Shaping a nanobody against a bacterial DUF6471 protein

The target is a bacterial DUF6471 domain-containing protein, possibly just one domain of it, and the binder is a 125-residue nanobody. All structures and binding effects described here are inferred by computation, not observed in experiments.

Target sequence: MLIPCALSDAAIRIQATSAALLRSELAQRGITYKMLAERLNERRPGAETETTIKLKMSRGSFQAAFLFECLDAIGAETVMVPVRTLLQEGR

Starting nanobody: EVQLVESGGGLVEAGGSLRLSCVASGLTSSIEIMAWFRQVPGQEREFVSHIHWLFGTTYYADSVKGRFTISRDNAKNAMYLQMNELKPDDTAVYYCAATTDTDAVFPGPEDYDFWGQGTQVTVSS

Modelled complex:
């Protein structure tokens, strides 16, 4: 049994921030989770459904590979992440 | 726990401009998205624009795209709506809203937990 004692407040914020980053890039482009699922499936049939994407986004614990695949699928060539601000918030 | 106060409304002739401000106070570090909605009496609130608080990315309703610009100043905990080329159809009470926790790419009014009191914008023809 794993005891969840190593996950810091900063790590929790980073997970939530990864999901929020993807949501912000989707919104800016007018892309819904359904549309994202469709784009991912064009690249790899059966990759995701709207439901599986919503679950991953709700948890924020998806792998970086998933994040980058999504960003690529929606045409996000460059994204800005305020990493230092994230780690300093809540001090 | 988040308080929002709008300002900047008023009367303007068609084709004119106004700049709305919304200042947030309280537990503002938890804000994910801030938005502008507008409402004409007897109608539901209509989405205008939102800005992601951390990333600064924006989204606009089609009816205002190209005419309105949303922006933020995180140091002042303020959000702005620059409204150009105003039309009589833009007449409404404009509300500032904030959400701290959402799974939605496009949050609807029900996803926003904090609302300002509203500021009247009237565009005369």
């Amino acid at each position: 049994m794993l005891i969840p004692c190593a996950l810091s407040d900063a790590a929790i914020r980073i997970q939530a921030t990864s999901a929020a980053l993807l949501r912000s890039e989707l919104a800016q482009r007018g892309i819904t989770y359904k549309m994202l699922a469709e784009r991912l499936n064009e690249r790899r049939p059966g990759a995701e459904t709207e439901t599986t994407i919503k679950l991953k986004m709700s948890r924020g614990s998806f792998q970086a590979a998933f994040l980058f695949e999504c960003l690529d699928a929606i045409g996000a060539e460059t994204v800005m992440v305020p990493v230092r601000t994230l780690l300093q918030e809540g001090r | 726990e988040v308080q929002l106060v709008e300002s900047g409304g008023g009367l303007v002739e068609a084709g004119g401009s106004l700049r709305l401000s919304c200042v947030a106070s309280g537990l503002t570090s938890s804000i994910e998205i801030m938005a502008w909605f507008r409402q004409v009496p007897g109608q539901e609130r209509e989405f205008v624009s939102h800005i992601h608080w951390l990333f600064g990315t924006t989204y606009y309703a089609d009816s205002v795209k190209g005419r309105f610009t949303i922006s933020r100043d995180n140091a002042k905990n303020a959000m702005y709506l620059q409204m150009n080329e105003l039309k009589p159809d833009d007449t409404a009470v404009y509300y500032c809203a904030a959400t701290t926790d959402t799974d939605a790419v496009f949050p609807g009014p029900e996803d926003y937990d904090f609302w300002g009191q509203g500021t009247q914008v009237t565009v005369s023809s």

Residues are numbered sequentially along each chain, not by an antibody scheme. The site centers on the target's helix from Ala20 to Gln28, with the following loop, Tyr33, Ser58 and Pro82 around it. The nanobody approaches with CDR2 and CDR3, while its Glu32, in CDR1, forms a salt bridge with the target's Arg23. Each variant is built on the working design, the best one so far, and compared with it.

Placing V105T and F106Q in the starting design shifts predicted binding very unfavorably. In CDR3, Val105 lies against the target's Leu26, Ala27 and Tyr33, and Phe106 covers its Ala27 and Gly30 through Thr32. The variant has no reliable pose, plausibly because polar groups are costly to bury on this patch.

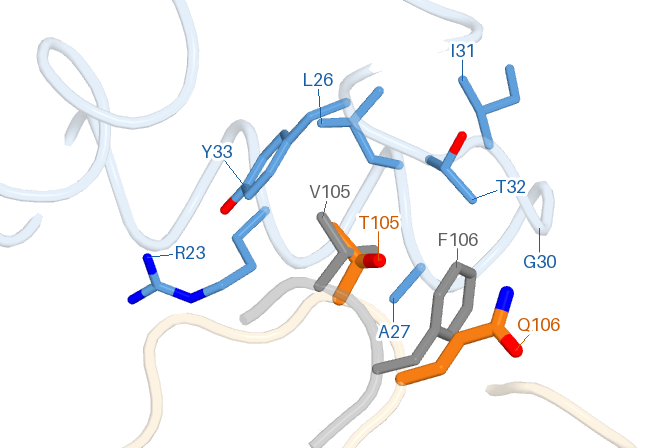
V105T and F106Q near the target's Leu26, Ala27 and Tyr33, with old side chains gray, new ones orange and target residues blue. The close-ups each come from a single predicted structure, whose polar contacts are dashed; some don't hold up in repeat predictions, and the text doesn't count them.

In silico, affinity for the variant with L54I, T57R, V105L and F106L declines steeply. The CDR3 pair stays hydrophobic but changes shape. In CDR2, Leu54 had met the target's Pro82 and Leu86, and a long, charged arginine replaces Thr57, which hydrogen-bonds to the target's Ser24 backbone. No dependable complex emerges, and the blame cannot be divided.

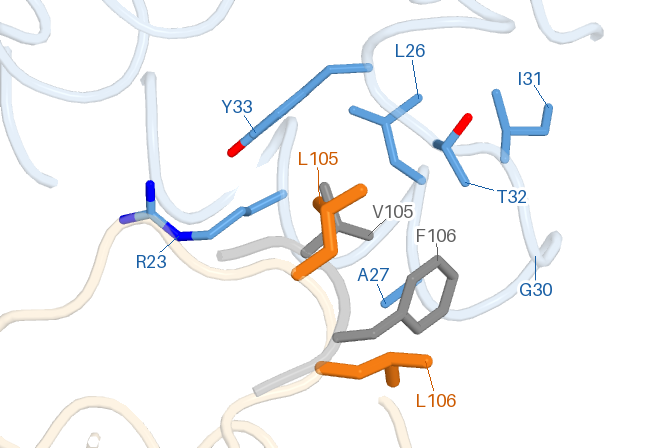
V105L and F106L beside the target's Leu26, Ala27 and Gly30 through Tyr33.

With S30V and H52S, the nanobody appears in the model to bind more tightly. Position 30, in CDR1, makes no lasting contact as either residue. His52 in CDR2 rested against the target's Ser24, which the smaller serine only grazes, and the binder's Glu32 now reaches the target's Ala20. Less bulk may allow closer seating, though neither substitution is isolated. Both enter the working design.

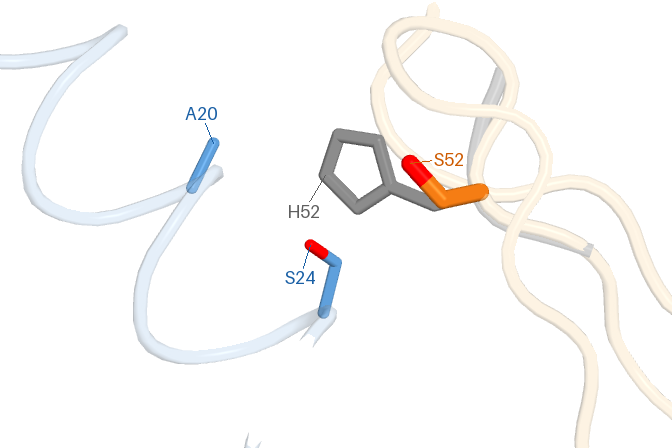
H52S with the target's Ala20 and Ser24.

Set against this working design, the variant with E32D, F55Y, T102R and D103N is far inferior in predicted binding and finds no convincing pose. Aspartate shortens the binder's reach to the target's Arg23, while Arg102 puts a like charge nearby and Asn103 removes an acid. Tyrosine adds a hydroxyl where Phe55 meets the target's Ala20, Leu21 and Pro82. Any of these could hurt.

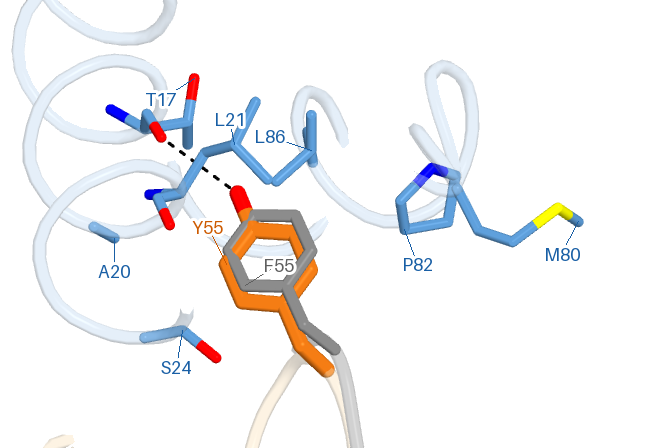
F55Y among the target's Thr17, Ala20, Leu21, Ser24 and Pro82.

Introducing G26K, L54A and T99V shifts predicted binding favorably. Positions 26 and 99 stay clear of the target. Ala54 gives up the leucine's contact with the target's Leu86 and merely brushes its Gln15, Ala16 and Pro82. The nanobody repositions, bringing its Val30 against the target's Arg13 and its Phe55 against Ala16. Trimming position 54 may permit that move, but the substitutions share the credit, and all are carried forward.

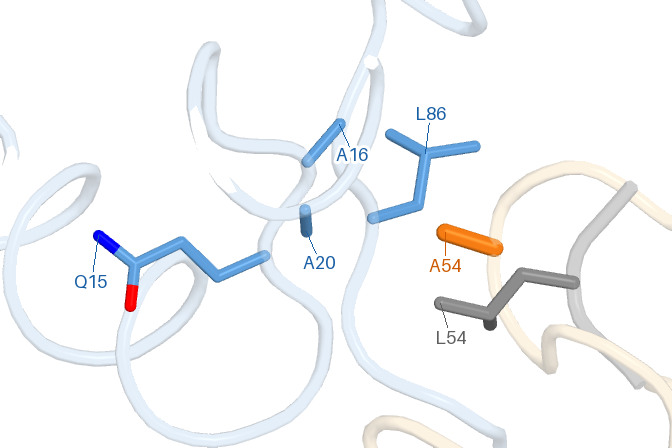
L54A near the target's Gln15, Ala16, Ala20 and Leu86.

For T57S, D103Q and V105W, computed affinity falls sharply, with no trustworthy pose. Serine keeps a hydroxyl but lacks the methyl of Thr57, which sits against the target's Ser24 and Gln28. Glutamine lengthens and neutralizes Asp103, a hydrogen-bond partner of the target's Ser58. Tryptophan may simply be too large for the valine's niche.

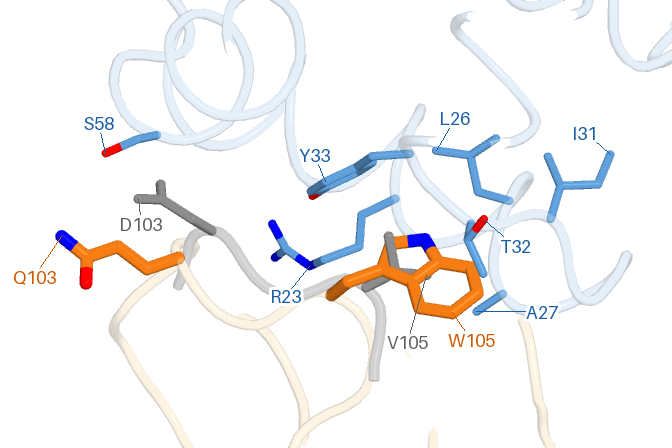
V105W and D103Q near the target's Leu26, Ala27, Tyr33 and Ser58.

With S52G and D103E, the binder is predicted to hold the target much less tightly, and its placement becomes uncertain. Ser52 hardly contacts the target, but glycine could loosen CDR2. Glutamate keeps the charge of Asp103 while extending it by a methylene, which may sit less comfortably beside the target's Ser58.

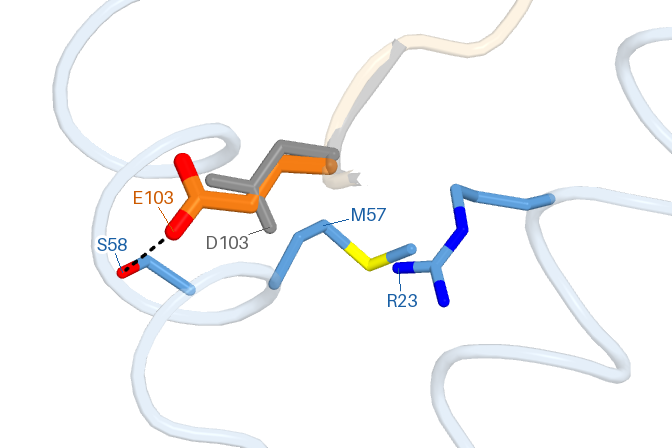
D103E with the target's Arg23, Met57 and Ser58.

The variant with L27G, S29M, F55L and T57V proves far inferior in modelled binding, again without a credible complex. The two CDR1 positions have little contact at this stage, so suspicion falls on CDR2. Leucine lacks the broad ring that Phe55 spreads between the target's helix and its Val81 and Pro82, and valine mimics the shape of Thr57 without its hydrogen-bonding hydroxyl.

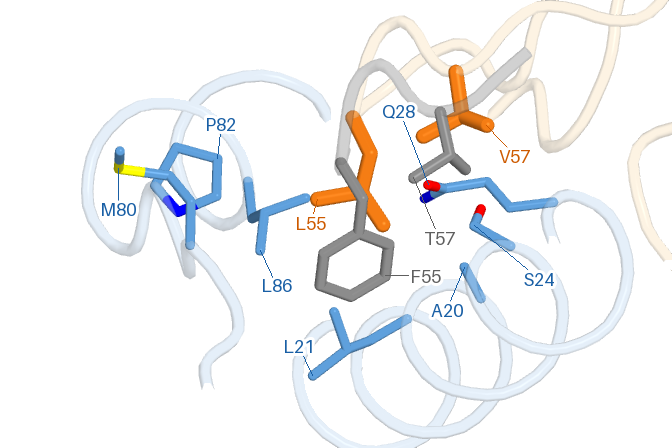
F55L and T57V against the target's Ala20, Leu21, Ser24, Gln28 and Pro82.

Together, E32D, T102Y, D103T and F106I shift predicted binding strongly for the worse. The binder's Glu32 and Thr102 both engage the target's Arg23, and one is shortened while the other is enlarged. Position 103 loses its charge, and a branched side chain replaces the flat ring over the target's loop. With no reliable pose, these remain possible causes only.

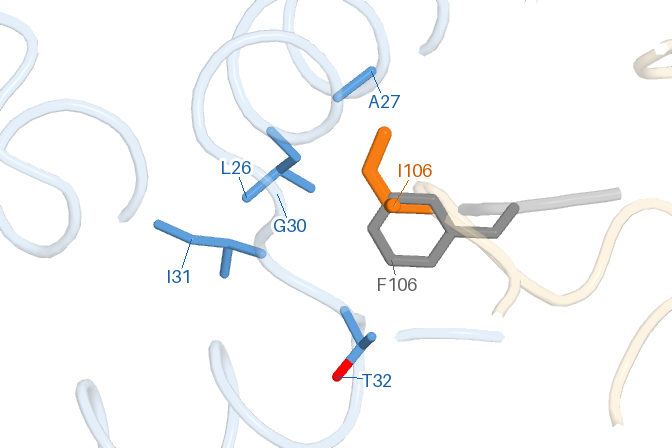
F106I beside the target's Ala27, Gly30, Ile31 and Thr32.

In silico, affinity declines with S29T, D103N, V105I and F106M. Thr29, like the serine, skims the target's Arg13. Asn103 adds hydrogen bonds to the target's Arg23 and the backbone of its Lys54, and Ile105 adds contact with its Thr32. Met106, however, retains only the target's Ala27, and the binder's Thr57 and Thr58 lose their hydrogen bonds to the helix. The local gains apparently fail to cover these losses.

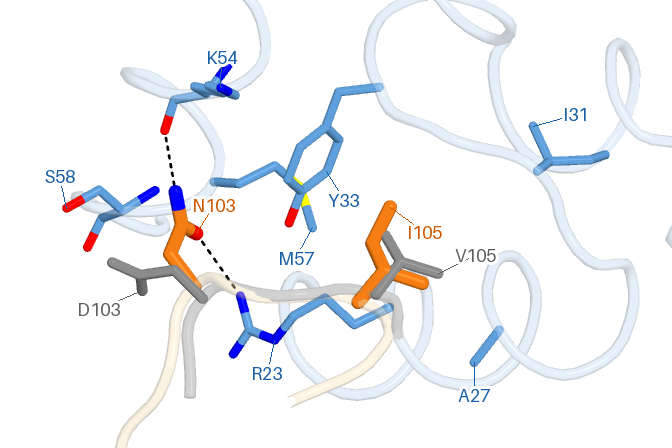
V105I and D103N among the target's Arg23, Ala27, Tyr33, Lys54 and Ser58.

With S29R, T102N, A104K and E110S, the modelled nanobody appears to bind more tightly. Asn102 preserves the bond to the target's Arg23, which uses the binder's backbone. Arg29 only grazes the target's Ile12, Lys104 skims its Arg23 and Tyr33, and position 110 stays out of contact. Framework Asn74 gains a backbone hydrogen bond to the target's Arg13, while the binder's Val30 leaves that residue and Thr58 loses its bond to the target's Gln28. The contacts do not clearly explain the improvement, but this becomes the working design.

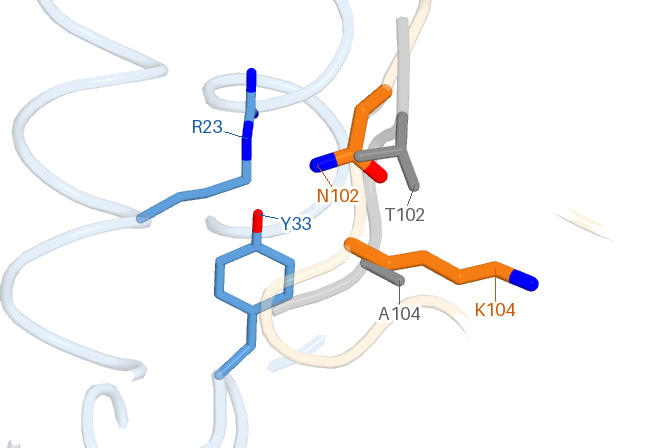
T102N and A104K beside the target's Arg23 and Tyr33.

Against it, the variant with F55V and N102A is far inferior in predicted binding and settles into no definite pose. Alanine could in principle still make the backbone bond at position 102. The likelier culprit is valine, too short to span the surface that Phe55 covers, from the target's Ala16 and Leu21 to its Pro82.

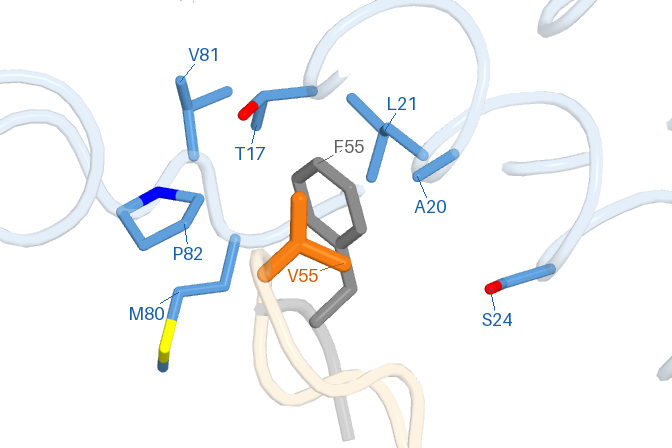
F55V with the target's Ala20, Leu21, Ser24, Val81 and Pro82.

Adding W53F, D103E and F106L to the working design moves predicted binding far in the unfavorable direction. Position 53 loses a faint contact with the target's Arg13 and Ile14. Glu103 still engages the target's Tyr33 and Ser58, so glutamate can fit here. Leu106, like methionine earlier, keeps only the target's Ala27, again suggesting that the ring is needed to cover the loop. CDR1 gains some contacts, but the binder's Asn74 loses its hydrogen bond.

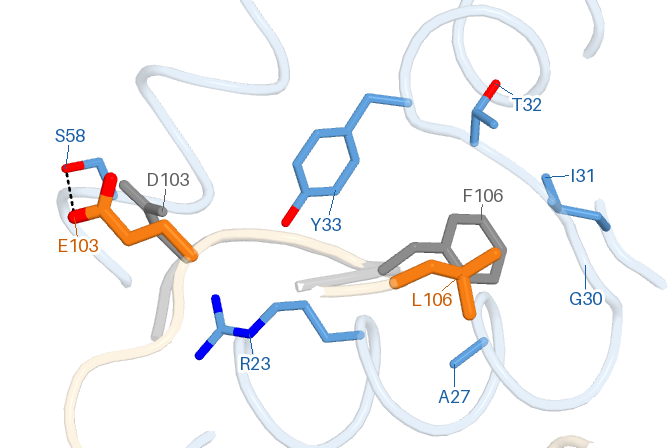
D103E and F106L near the target's Ala27, Gly30 through Tyr33, and Ser58.

The computed affinity of the variant with F55M and F106Y drops steeply. Tyr106 keeps the phenylalanine's contacts and adds hydrogen bonds to the target backbone at Leu26 and Ile31. Met55 holds the target's Leu21, Ser24 and Pro82 but releases its Ala16, Ala20 and Val81. The pose shifts, pulling the binder's Val30 off the target's Ile12 and Gln15. Losing the ring at 55 seems the likelier cause, although tyrosine is not tested alone.

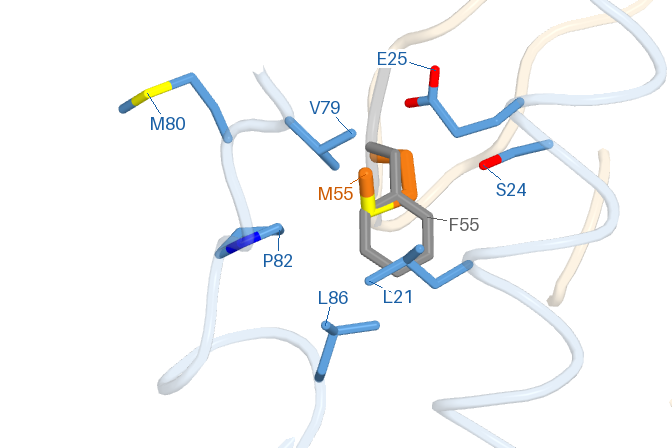
F55M against the target's Leu21, Ser24 and Pro82.

With L27I and T58N, the binder is expected to bind less tightly. Position 58 only brushes the target's Gln28 either way. In the working design, Leu27 makes a backbone-to-backbone hydrogen bond with the target's Ile12 and leans on its Arg13. Isoleucine does neither, and the binder's Asn74 also loses its bond. Branching next to the backbone may disturb this pairing.

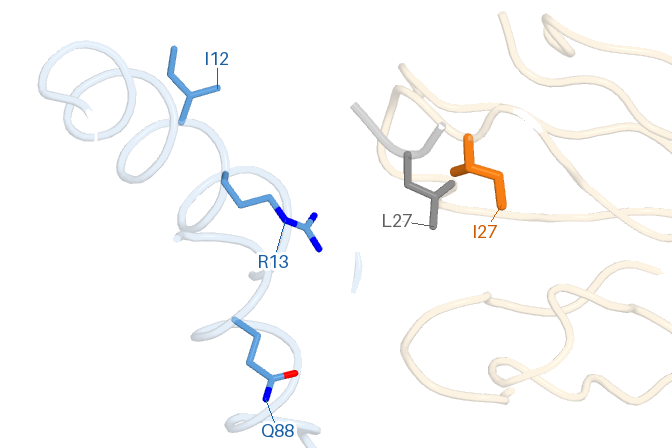
L27I with the target's Ile12 and Arg13.

Compared with the working design, the variant with L27I, H50Y, F55V and V105L is far inferior in predicted binding, with no believable pose. It repeats substitutions from earlier weakened variants at positions 27, 55 and 105, and enlarges His50, which just reaches the target's Ala27. No individual effect can be separated.

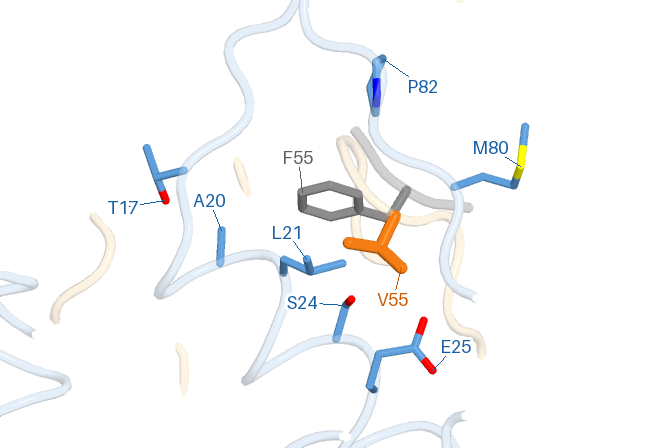
F55V, with the variant laid onto the earlier design's pose, near the target's Ala20, Leu21, Ser24 and Pro82.

The best design overall therefore carries G26K, S29R, S30V, H52S, L54A, T99V, T102N, A104K and E110S. Its predicted binding is far better than the starting design's, and its interface is modelled with confidence.

Final nanobody: EVQLVESGGGLVEAGGSLRLSCVASKLTRVIEIMAWFRQVPGQEREFVSHISWAFGTTYYADSVKGRFTISRDNAKNAMYLQMNELKPDDTAVYYCAAVTDNDKVFPGPSDYDFWGQGTQVTVSS

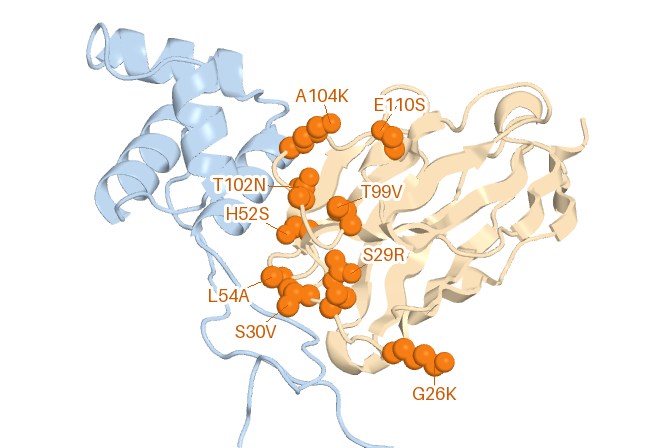
The whole final complex, with the target pale blue, the binder pale orange and side chains that differ from the start as orange spheres.

For this target, the predictions favor phenylalanine at binder positions 55 and 106, one ring bridging the target's helix and Pro82, the other covering its Gly30 through Thr32. They also favor a compact Val105 against the target's Leu26, Ala27 and Tyr33. The binder's polar anchors are Glu32 and the backbone of position 102 for the target's Arg23, Thr57 for its Ser24, and Asp103 for its Tyr33 and Ser58. At the edge, the binder's Leu27, Val30 and framework Asn74 and Asn77 hold the target's loop from Ile12 to Gln15.

Predicted gains come with small side chains at binder positions 52 and 54 and with peripheral changes, though every variant combines substitutions, so these preferences are inferences. What the models discourage is exchanging either phenylalanine for a nonaromatic residue, resizing or neutralizing the anchoring side chains, or accepting extra hydrogen bonds at the cost of broad, close packing.